Mutating a nanobody against a RelE/ParE family toxin

Our target is a RelE/ParE family toxin from a type II toxin-antitoxin system of Pseudomonadota. The site we are looking at is mostly helical, with a short stretch of strand, and it mixes charged side chains with hydrophobic ones.

Here is the target: MPGRPVIPTRLAKQDVEDELTHYLVDEGSEQAALGFIAEIEQAYDRLAKHPNIGSPRYGYELSLPGLRSWPLDRYAHLIFYIEREDHVEVWRMLNGKRDIPAWLLNDDSAFH

And here is the starting binder, a nanobody of 112 residues: EVQLVESGGGLVQAGGSLRLSCVASGIAVSTEIMAWYRQPPGNERDWVATIVGGYTLYADSVKGRFTVSRDNAKNTLYLQMNSLEPEDTATYYCWDFYTAIWGQGTLVTVSS

Predicted complex (target, then binder):
Amino acid sequence: MPGRPVIPTRLAKQDVEDELTHYLVDEGSEQAALGFIAEIEQAYDRLAKHPNIGSPRYGYELSLPGLRSWPLDRYAHLIFYIEREDHVEVWRMLNGKRDIPAWLLNDDSAFH
Amino acid sequence: EVQLVESGGGLVQAGGSLRLSCVASGIAVSTEIMAWYRQPPGNERDWVATIVGGYTLYADSVKGRFTVSRDNAKNTLYLQMNSLEPEDTATYYCWDFYTAIWGQGTLVTVSS
Repeated sequence: MPGRPVIPTRLAKQDVEDELTHYLVDEGSEQAALGFIAEIEQAYDRLAKHPNIGSPRYGYELSLPGLRSWPLDRYAHLIFYIEREDHVEVWRMLNGKRDIPAWLLNDDSAFH
Repeated sequence: EVQLVESGGGLVQAGGSLRLSCVASGIAVSTEIMAWYRQPPGNERDWVATIVGGYTLYADSVKGRFTVSRDNAKNTLYLQMNSLEPEDTATYYCWDFYTAIWGQGTLVTVSS
């Protein structure tokens, strides 16, 4: 079944770039960066085809209607996204160790 | 509108070389995370190489033989392929991470 386009916001793009830079520069690990890219691509494909599979938990807890999250498999990150009429909009890619409410609700967030 | 157009594919004998081009419009190649993928006949699309910032990453199967580069003045991403093997036969695709846009692909056939 063909999926909808998956369209990251500016912040979601920055989140991924920051993590890739961390793996490449701070950890010096090409393998970690490659794995991260591969898992994101696979996750985007799944969400394009089945946007309703992510957890609505943070949407309910933070009063952000429609927000869902999907965990990466080998990485601690969550993809935060909303299903739109003609696409899946990825809002953030956040490490689960972070203060998720603080990062989702800050002034630079797509929610504002 | 963002568009990626690959070219430079063709028929080449094993041991030969080709340079693929991906001309971008609507984005600046210099600031993007971009990748090359390939799809062998009858198989799934495989990752080949990624360029992010000043870093280049390669699949083990092409490391040492393939080189990714950019020409910012021409807004073009290149894949230089040397020491080609029949297993390199595939349709090669350019991909932009931020927009999730794929090119149309260019066919590379490596004969023994």

Residues are numbered sequentially along each chain, with no antibody numbering scheme. Every structure and every shift in binding comes from computation, and none has been checked by experiment. Each variant is built on the best design so far, which I call the incumbent.

We begin with L57R in the binder's CDR2 loop, together with Y98R in CDR3. The starting design cannot be placed reliably on the toxin, so I cannot tell you what Leu57 or Tyr98 touches. According to the prediction, the pair makes the binder worse at holding the target. The variant's placement is uncertain too, and we cannot separate the effects of the two new positive charges.

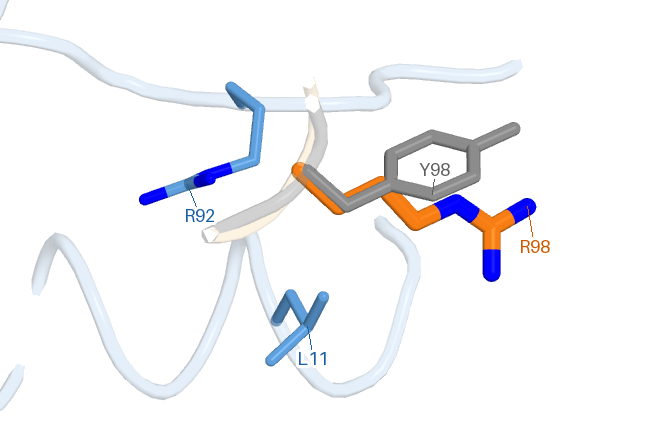
Y98R near target Leu11 and Arg92, with the old binder overlaid on the new pose; close-ups show the old side chain in gray, the new one in orange and target residues in blue. These views use one predicted model apiece and draw its polar contacts as dashes; the text follows the consensus of the predictions, so the two can differ.

Next, F97Y adds a hydroxyl to a CDR3 ring whose partners are unknown. When we examine predicted binding, the result is roughly parity with the incumbent. There is still no dependable pose to interpret, and Phe97 stays.

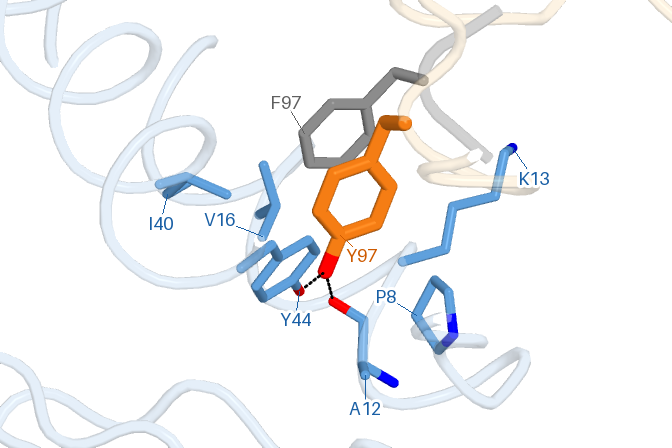
F97Y among target Pro8, Ala12, Lys13, Val16, Ile40 and Tyr44.

Now we return to the binder's Leu57 and give it a larger, aromatic side chain. Carrying L57Y, the binder is expected to attach less firmly. With neither design convincingly placed, contacts offer no explanation.

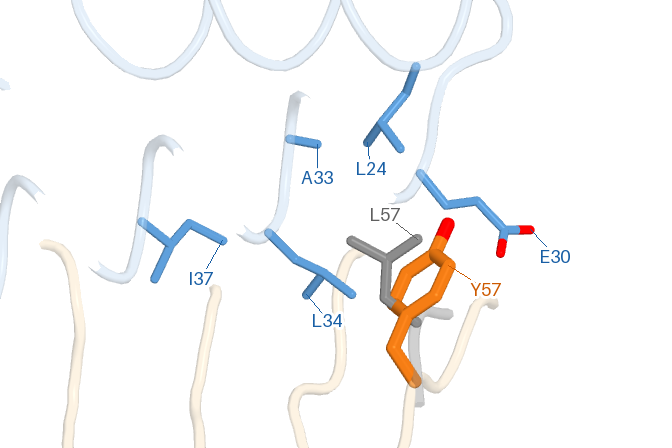
L57Y beside target Leu24, Glu30, Ala33, Leu34 and Ile37.

In the same loop, Y55E trades an aromatic ring, again without known partners, for a carboxylate. With this mutation present, the modelled hold loosens. Either the lost ring or the added charge could matter, but the geometry is too uncertain to say.

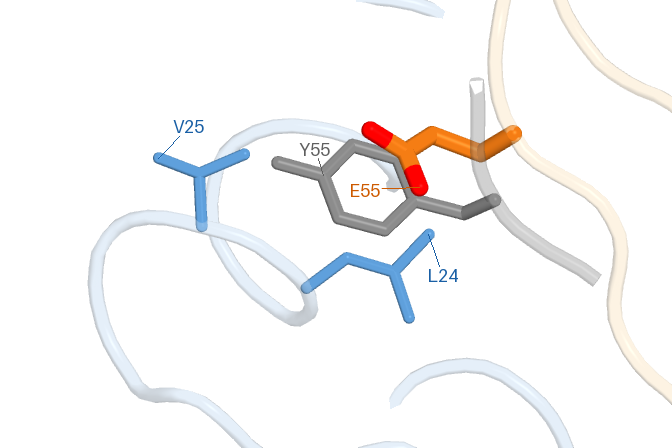
Y55E beside target Leu24 and Val25.

Another change is made to the starting binder: L57N, a polar amide of about leucine's size. The predicted outcome is a decline. This variant also lacks a trustworthy pose, though the result suggests that size alone is not enough here.

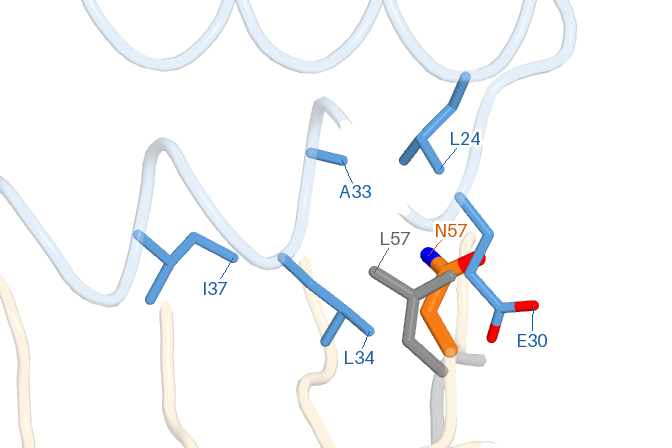
L57N with target Leu24, Glu30, Ala33, Leu34 and Ile37.

What about L57Q, which carries the amide one carbon farther out? According to the prediction, it leaves the binder worse at holding the toxin. Where the glutamine sits remains unresolved.

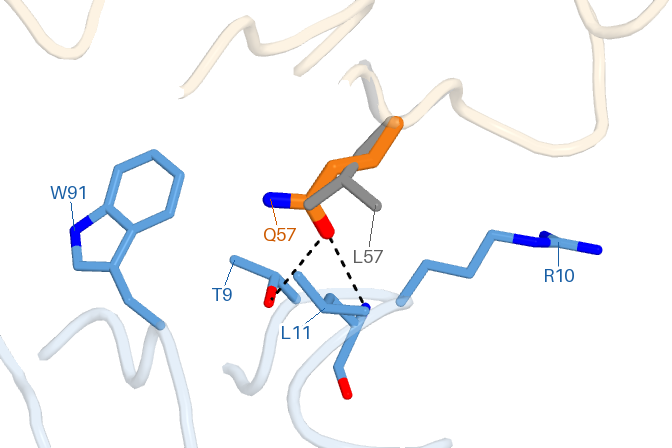
L57Q near target Thr9, Arg10, Leu11 and Trp91, with the old binder overlaid on the new pose.

L57H replaces the same leucine with a small, polar ring. We look at computed binding and find a loss relative to the incumbent, which is still the starting design. I have no reliable contacts for the histidine, but the replacements so far suggest a preference for an aliphatic side chain.

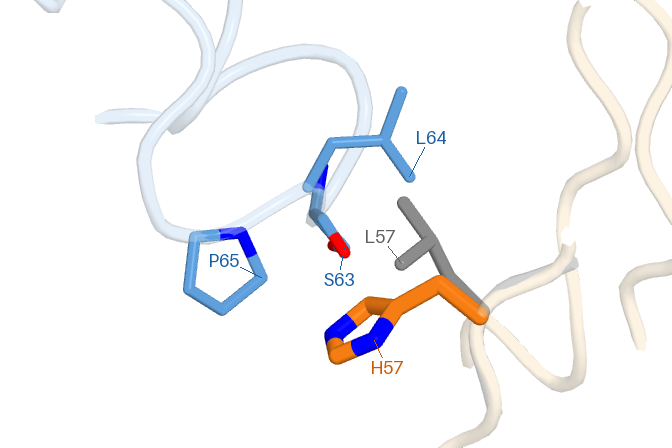
L57H near target Ser63, Leu64 and Pro65, with the old binder overlaid on the new pose.

Over in CDR3, T99D and A100R put opposite charges in place of two small residues with no established contacts. Carrying both, the binder is predicted to attach far more firmly, and this variant becomes the incumbent. We now have a pose we can read. The binder's Arg100 forms a salt bridge with target Asp45, while its Asp99 makes no consistent contact with the toxin. The bridge plausibly anchors the loop, but this variant alone cannot divide the credit between the mutations.

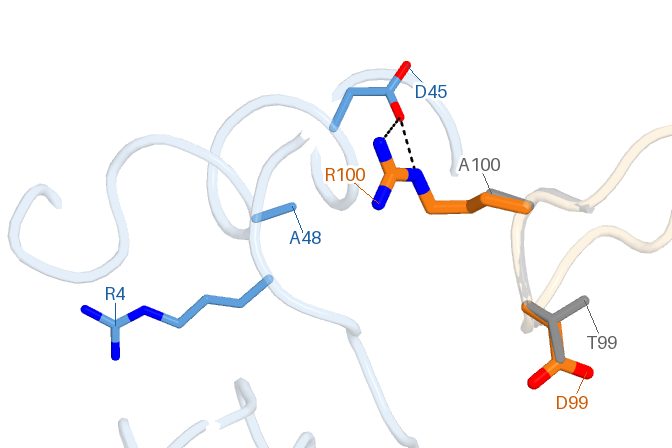
A100R and T99D with target Arg4, Asp45 and Ala48, with the old binder overlaid on the new pose.

On that background come T56H and R100W. The binder's Thr56, in CDR2, only grazes target Glu30, and Arg100 pairs with target Asp45. With both mutations present, the predicted hold loosens greatly, and the binder can no longer be placed with confidence. Tryptophan cannot make the salt bridge, which is a likely cause, although the histidine may contribute.

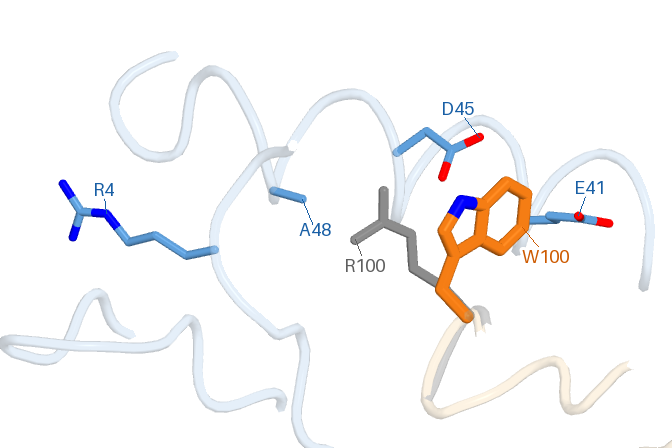
R100W near target Arg4, Glu41, Asp45 and Ala48, with the variant overlaid on the earlier pose.

The next variant combines T31I in CDR1 with Y98A in CDR3. The binder's Thr31 brushes target Glu17, and its Tyr98 rests against target Pro8 and Lys13. The computed outcome for binding is a decline. Ile31 and Ala98 keep those same partners, so the contacts do not explain it. Alanine presumably covers less surface than a ring does, but neither mutation is tested alone.

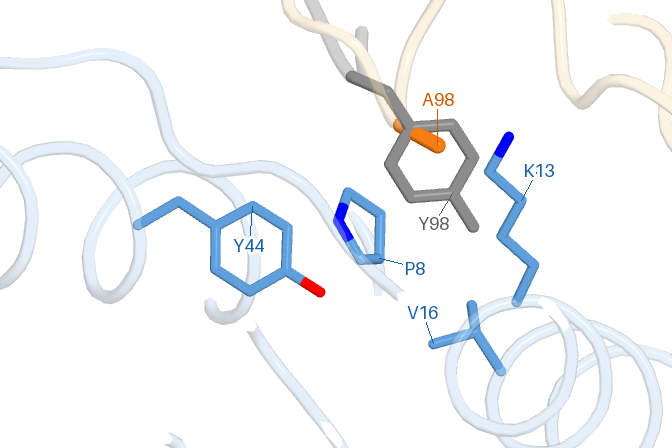
Y98A with target Pro8, Lys13, Val16 and Tyr44.

Now take L57R by itself. In the incumbent, the binder's Leu57 lies against target Leu24, Glu30 and Leu34. According to the prediction, arginine makes the binder much worse at holding the target, and the pose becomes uncertain. You might have expected a salt bridge to Glu30, but the two target leucines probably make this a place for a compact, nonpolar side chain. That reading also fits the earlier losses with asparagine, glutamine, histidine and the bulkier tyrosine.

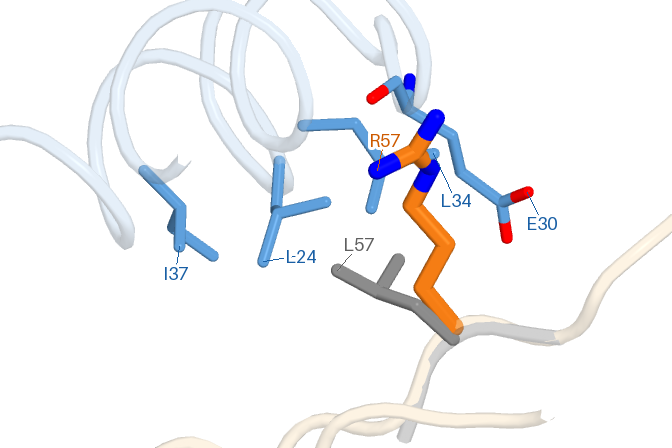
L57R near target Leu24, Glu30, Leu34 and Ile37, with the variant overlaid on the earlier pose.

G53R puts an arginine elsewhere in CDR2, replacing a glycine that has no persistent contact with the toxin. Here predicted binding shows a gain over the incumbent, and we carry G53R forward alongside T99D and A100R. Arg53 lies along target Glu17, forms salt bridges with Glu17 and Asp18, and hydrogen bonds to Thr21. A bridge between binder Glu32 and target Lys13 disappears. Reaching the acidic pair with a long, positive side chain apparently more than pays for that.

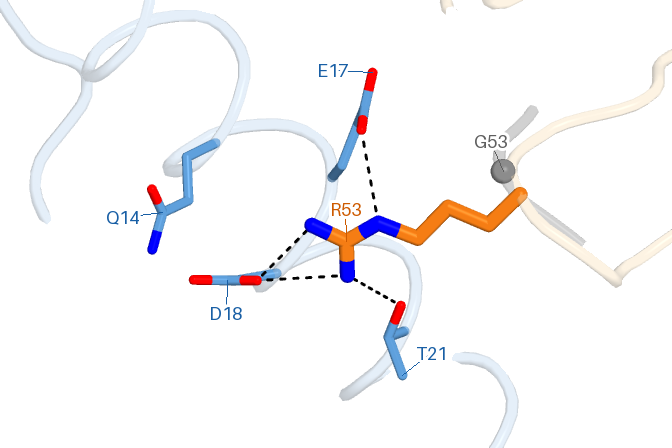
G53R with target Gln14, Glu17, Asp18 and Thr21.

Then we have Y55T with R100W. The binder's Tyr55 covers target Thr21, Leu24 and Val25, while its Arg100 now leans on target Tyr44 as well as pairing with Asp45. Carrying these mutations, the binder is expected to attach far less firmly. No reliable pose emerges. Shrinking the ring and removing the charge could each be costly, and we cannot apportion the damage.

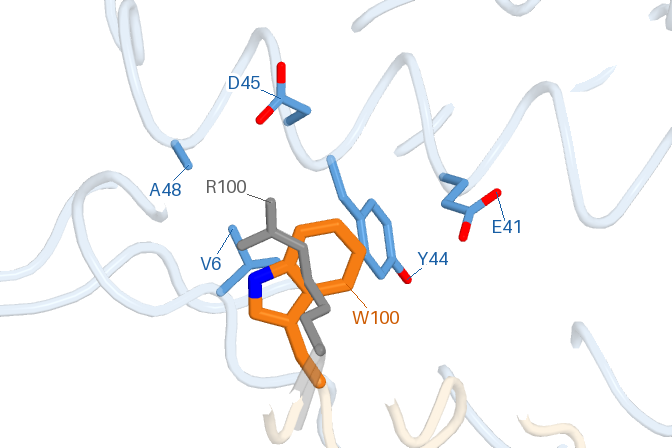
R100W with target Val6, Glu41, Tyr44, Asp45 and Ala48.

R100V changes only that arginine, putting a short, branched side chain in place of the partner of target Tyr44 and Asp45. With valine present, the modelled hold loosens sharply. Val100 finds no lasting contact, and the interface shifts elsewhere. Binder Glu32 regains target Lys13, binder Ile33 meets target Leu20, and binder Tyr55 loses target Thr21. The binder's Trp95 trades its hydrogen bond to target Glu41 for simple packing. This variant isolates position 100, and the likely lesson, consistent with both tryptophan variants, is that it needs reach and positive charge.

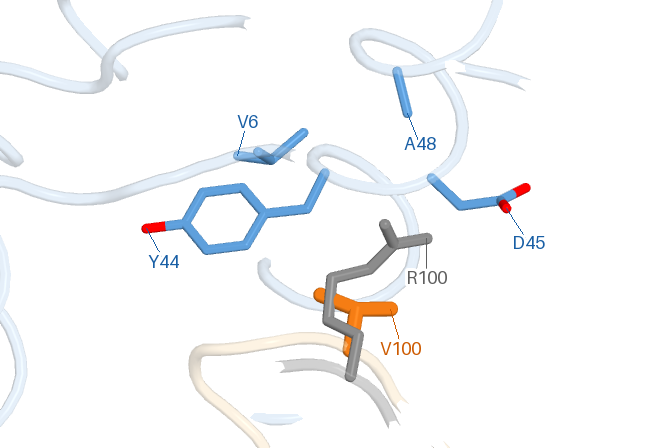
R100V with target Val6, Tyr44, Asp45 and Ala48.

Y98F removes a hydroxyl from CDR3. In the incumbent, Tyr98 sits against target Pro8, Lys13 and Glu17, and hydrogen bonds to Glu17 and to the backbone of Lys13. The predicted outcome is an improvement, so this becomes the incumbent. Phe98 gives up those hydrogen bonds, keeps the packing and adds target Val16. Meanwhile binder Glu32 recovers its bridge to target Lys13, and binder Trp95 loses its hydrogen bond to target Glu41. Perhaps the plain ring settles better into this partly hydrophobic spot. A hydroxyl must shed water to enter an interface, and its new bonds do not always repay that cost.

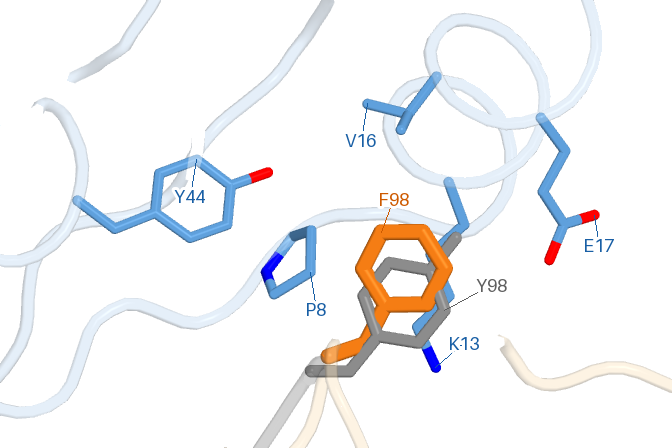
Y98F with target Pro8, Lys13, Val16, Glu17 and Tyr44.

Next door, we revisit F97Y on the new background, where the binder's Phe97 contacts target Ile37, Ile40 and Glu41. According to the prediction, the mutation makes the binder worse at holding the toxin. Tyr97 touches the same residues, so the contacts give no direct reason. A hydroxyl may be unwelcome beside the isoleucines, a cost that might not have shown in the starting design, which had no settled pose.

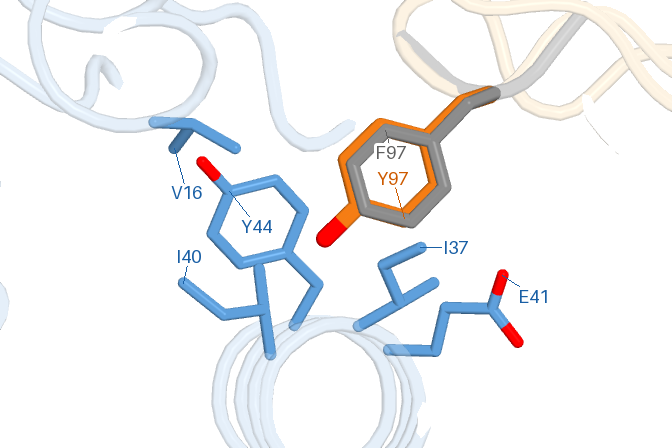
F97Y with target Val16, Ile37, Ile40, Glu41 and Tyr44.

The best design overall therefore carries G53R, Y98F, T99D and A100R. It is predicted to bind far better than the start, although confidence in its modelled interface is only moderate.

Here is its sequence: EVQLVESGGGLVQAGGSLRLSCVASGIAVSTEIMAWYRQPPGNERDWVATIVRGYTLYADSVKGRFTVSRDNAKNTLYLQMNSLEPEDTATYYCWDFFDRIWGQGTLVTVSS

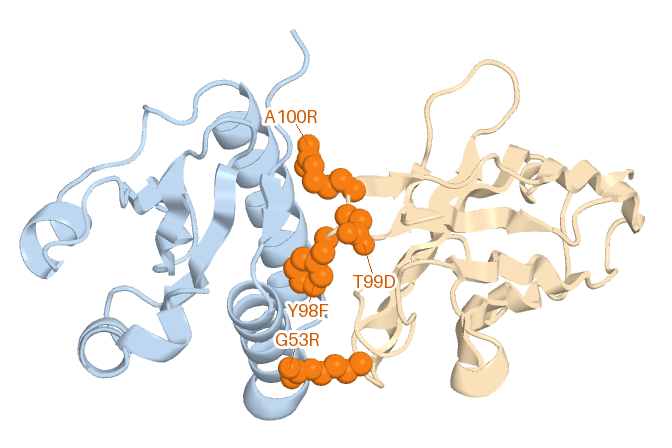
The whole final complex, with the target in pale blue, the binder in pale orange and the side chains changed by G53R, Y98F, T99D and A100R as orange spheres.

So what does this target want from a binder? The predictions favor long, positive side chains at two acidic spots: binder Arg100 at target Asp45, beside Tyr44, and binder Arg53 at target Glu17 and Asp18. They favor plain aromatic rings in CDR3, with Phe97 on target Ile37, Ile40 and Glu41, and Phe98 on target Pro8, Lys13, Val16 and Glu17. In CDR2 they favor keeping the ring of Tyr55 over target Thr21, Leu24 and Val25, and the aliphatic Leu57 against target Glu30 and Leu34.

Around these sit contacts that no mutation tests. Binder Ile33, Trp47 and Val52 meet target Glu17, Leu34 and Leu20 respectively, while binder Glu32 and Lys63 form salt bridges with target Lys13 and Glu30. The binder's Asp99 comes along without evidence of a contribution of its own.

The predictions argue against hydrophobic replacements for the binder's Arg100, glutamate at 55, polar, charged or aromatic replacements for Leu57, and hydroxyls on the rings at 97 and 98. They reward positive charge where it reaches the toxin's acidic spots, provided the hydrophobic packing is left intact.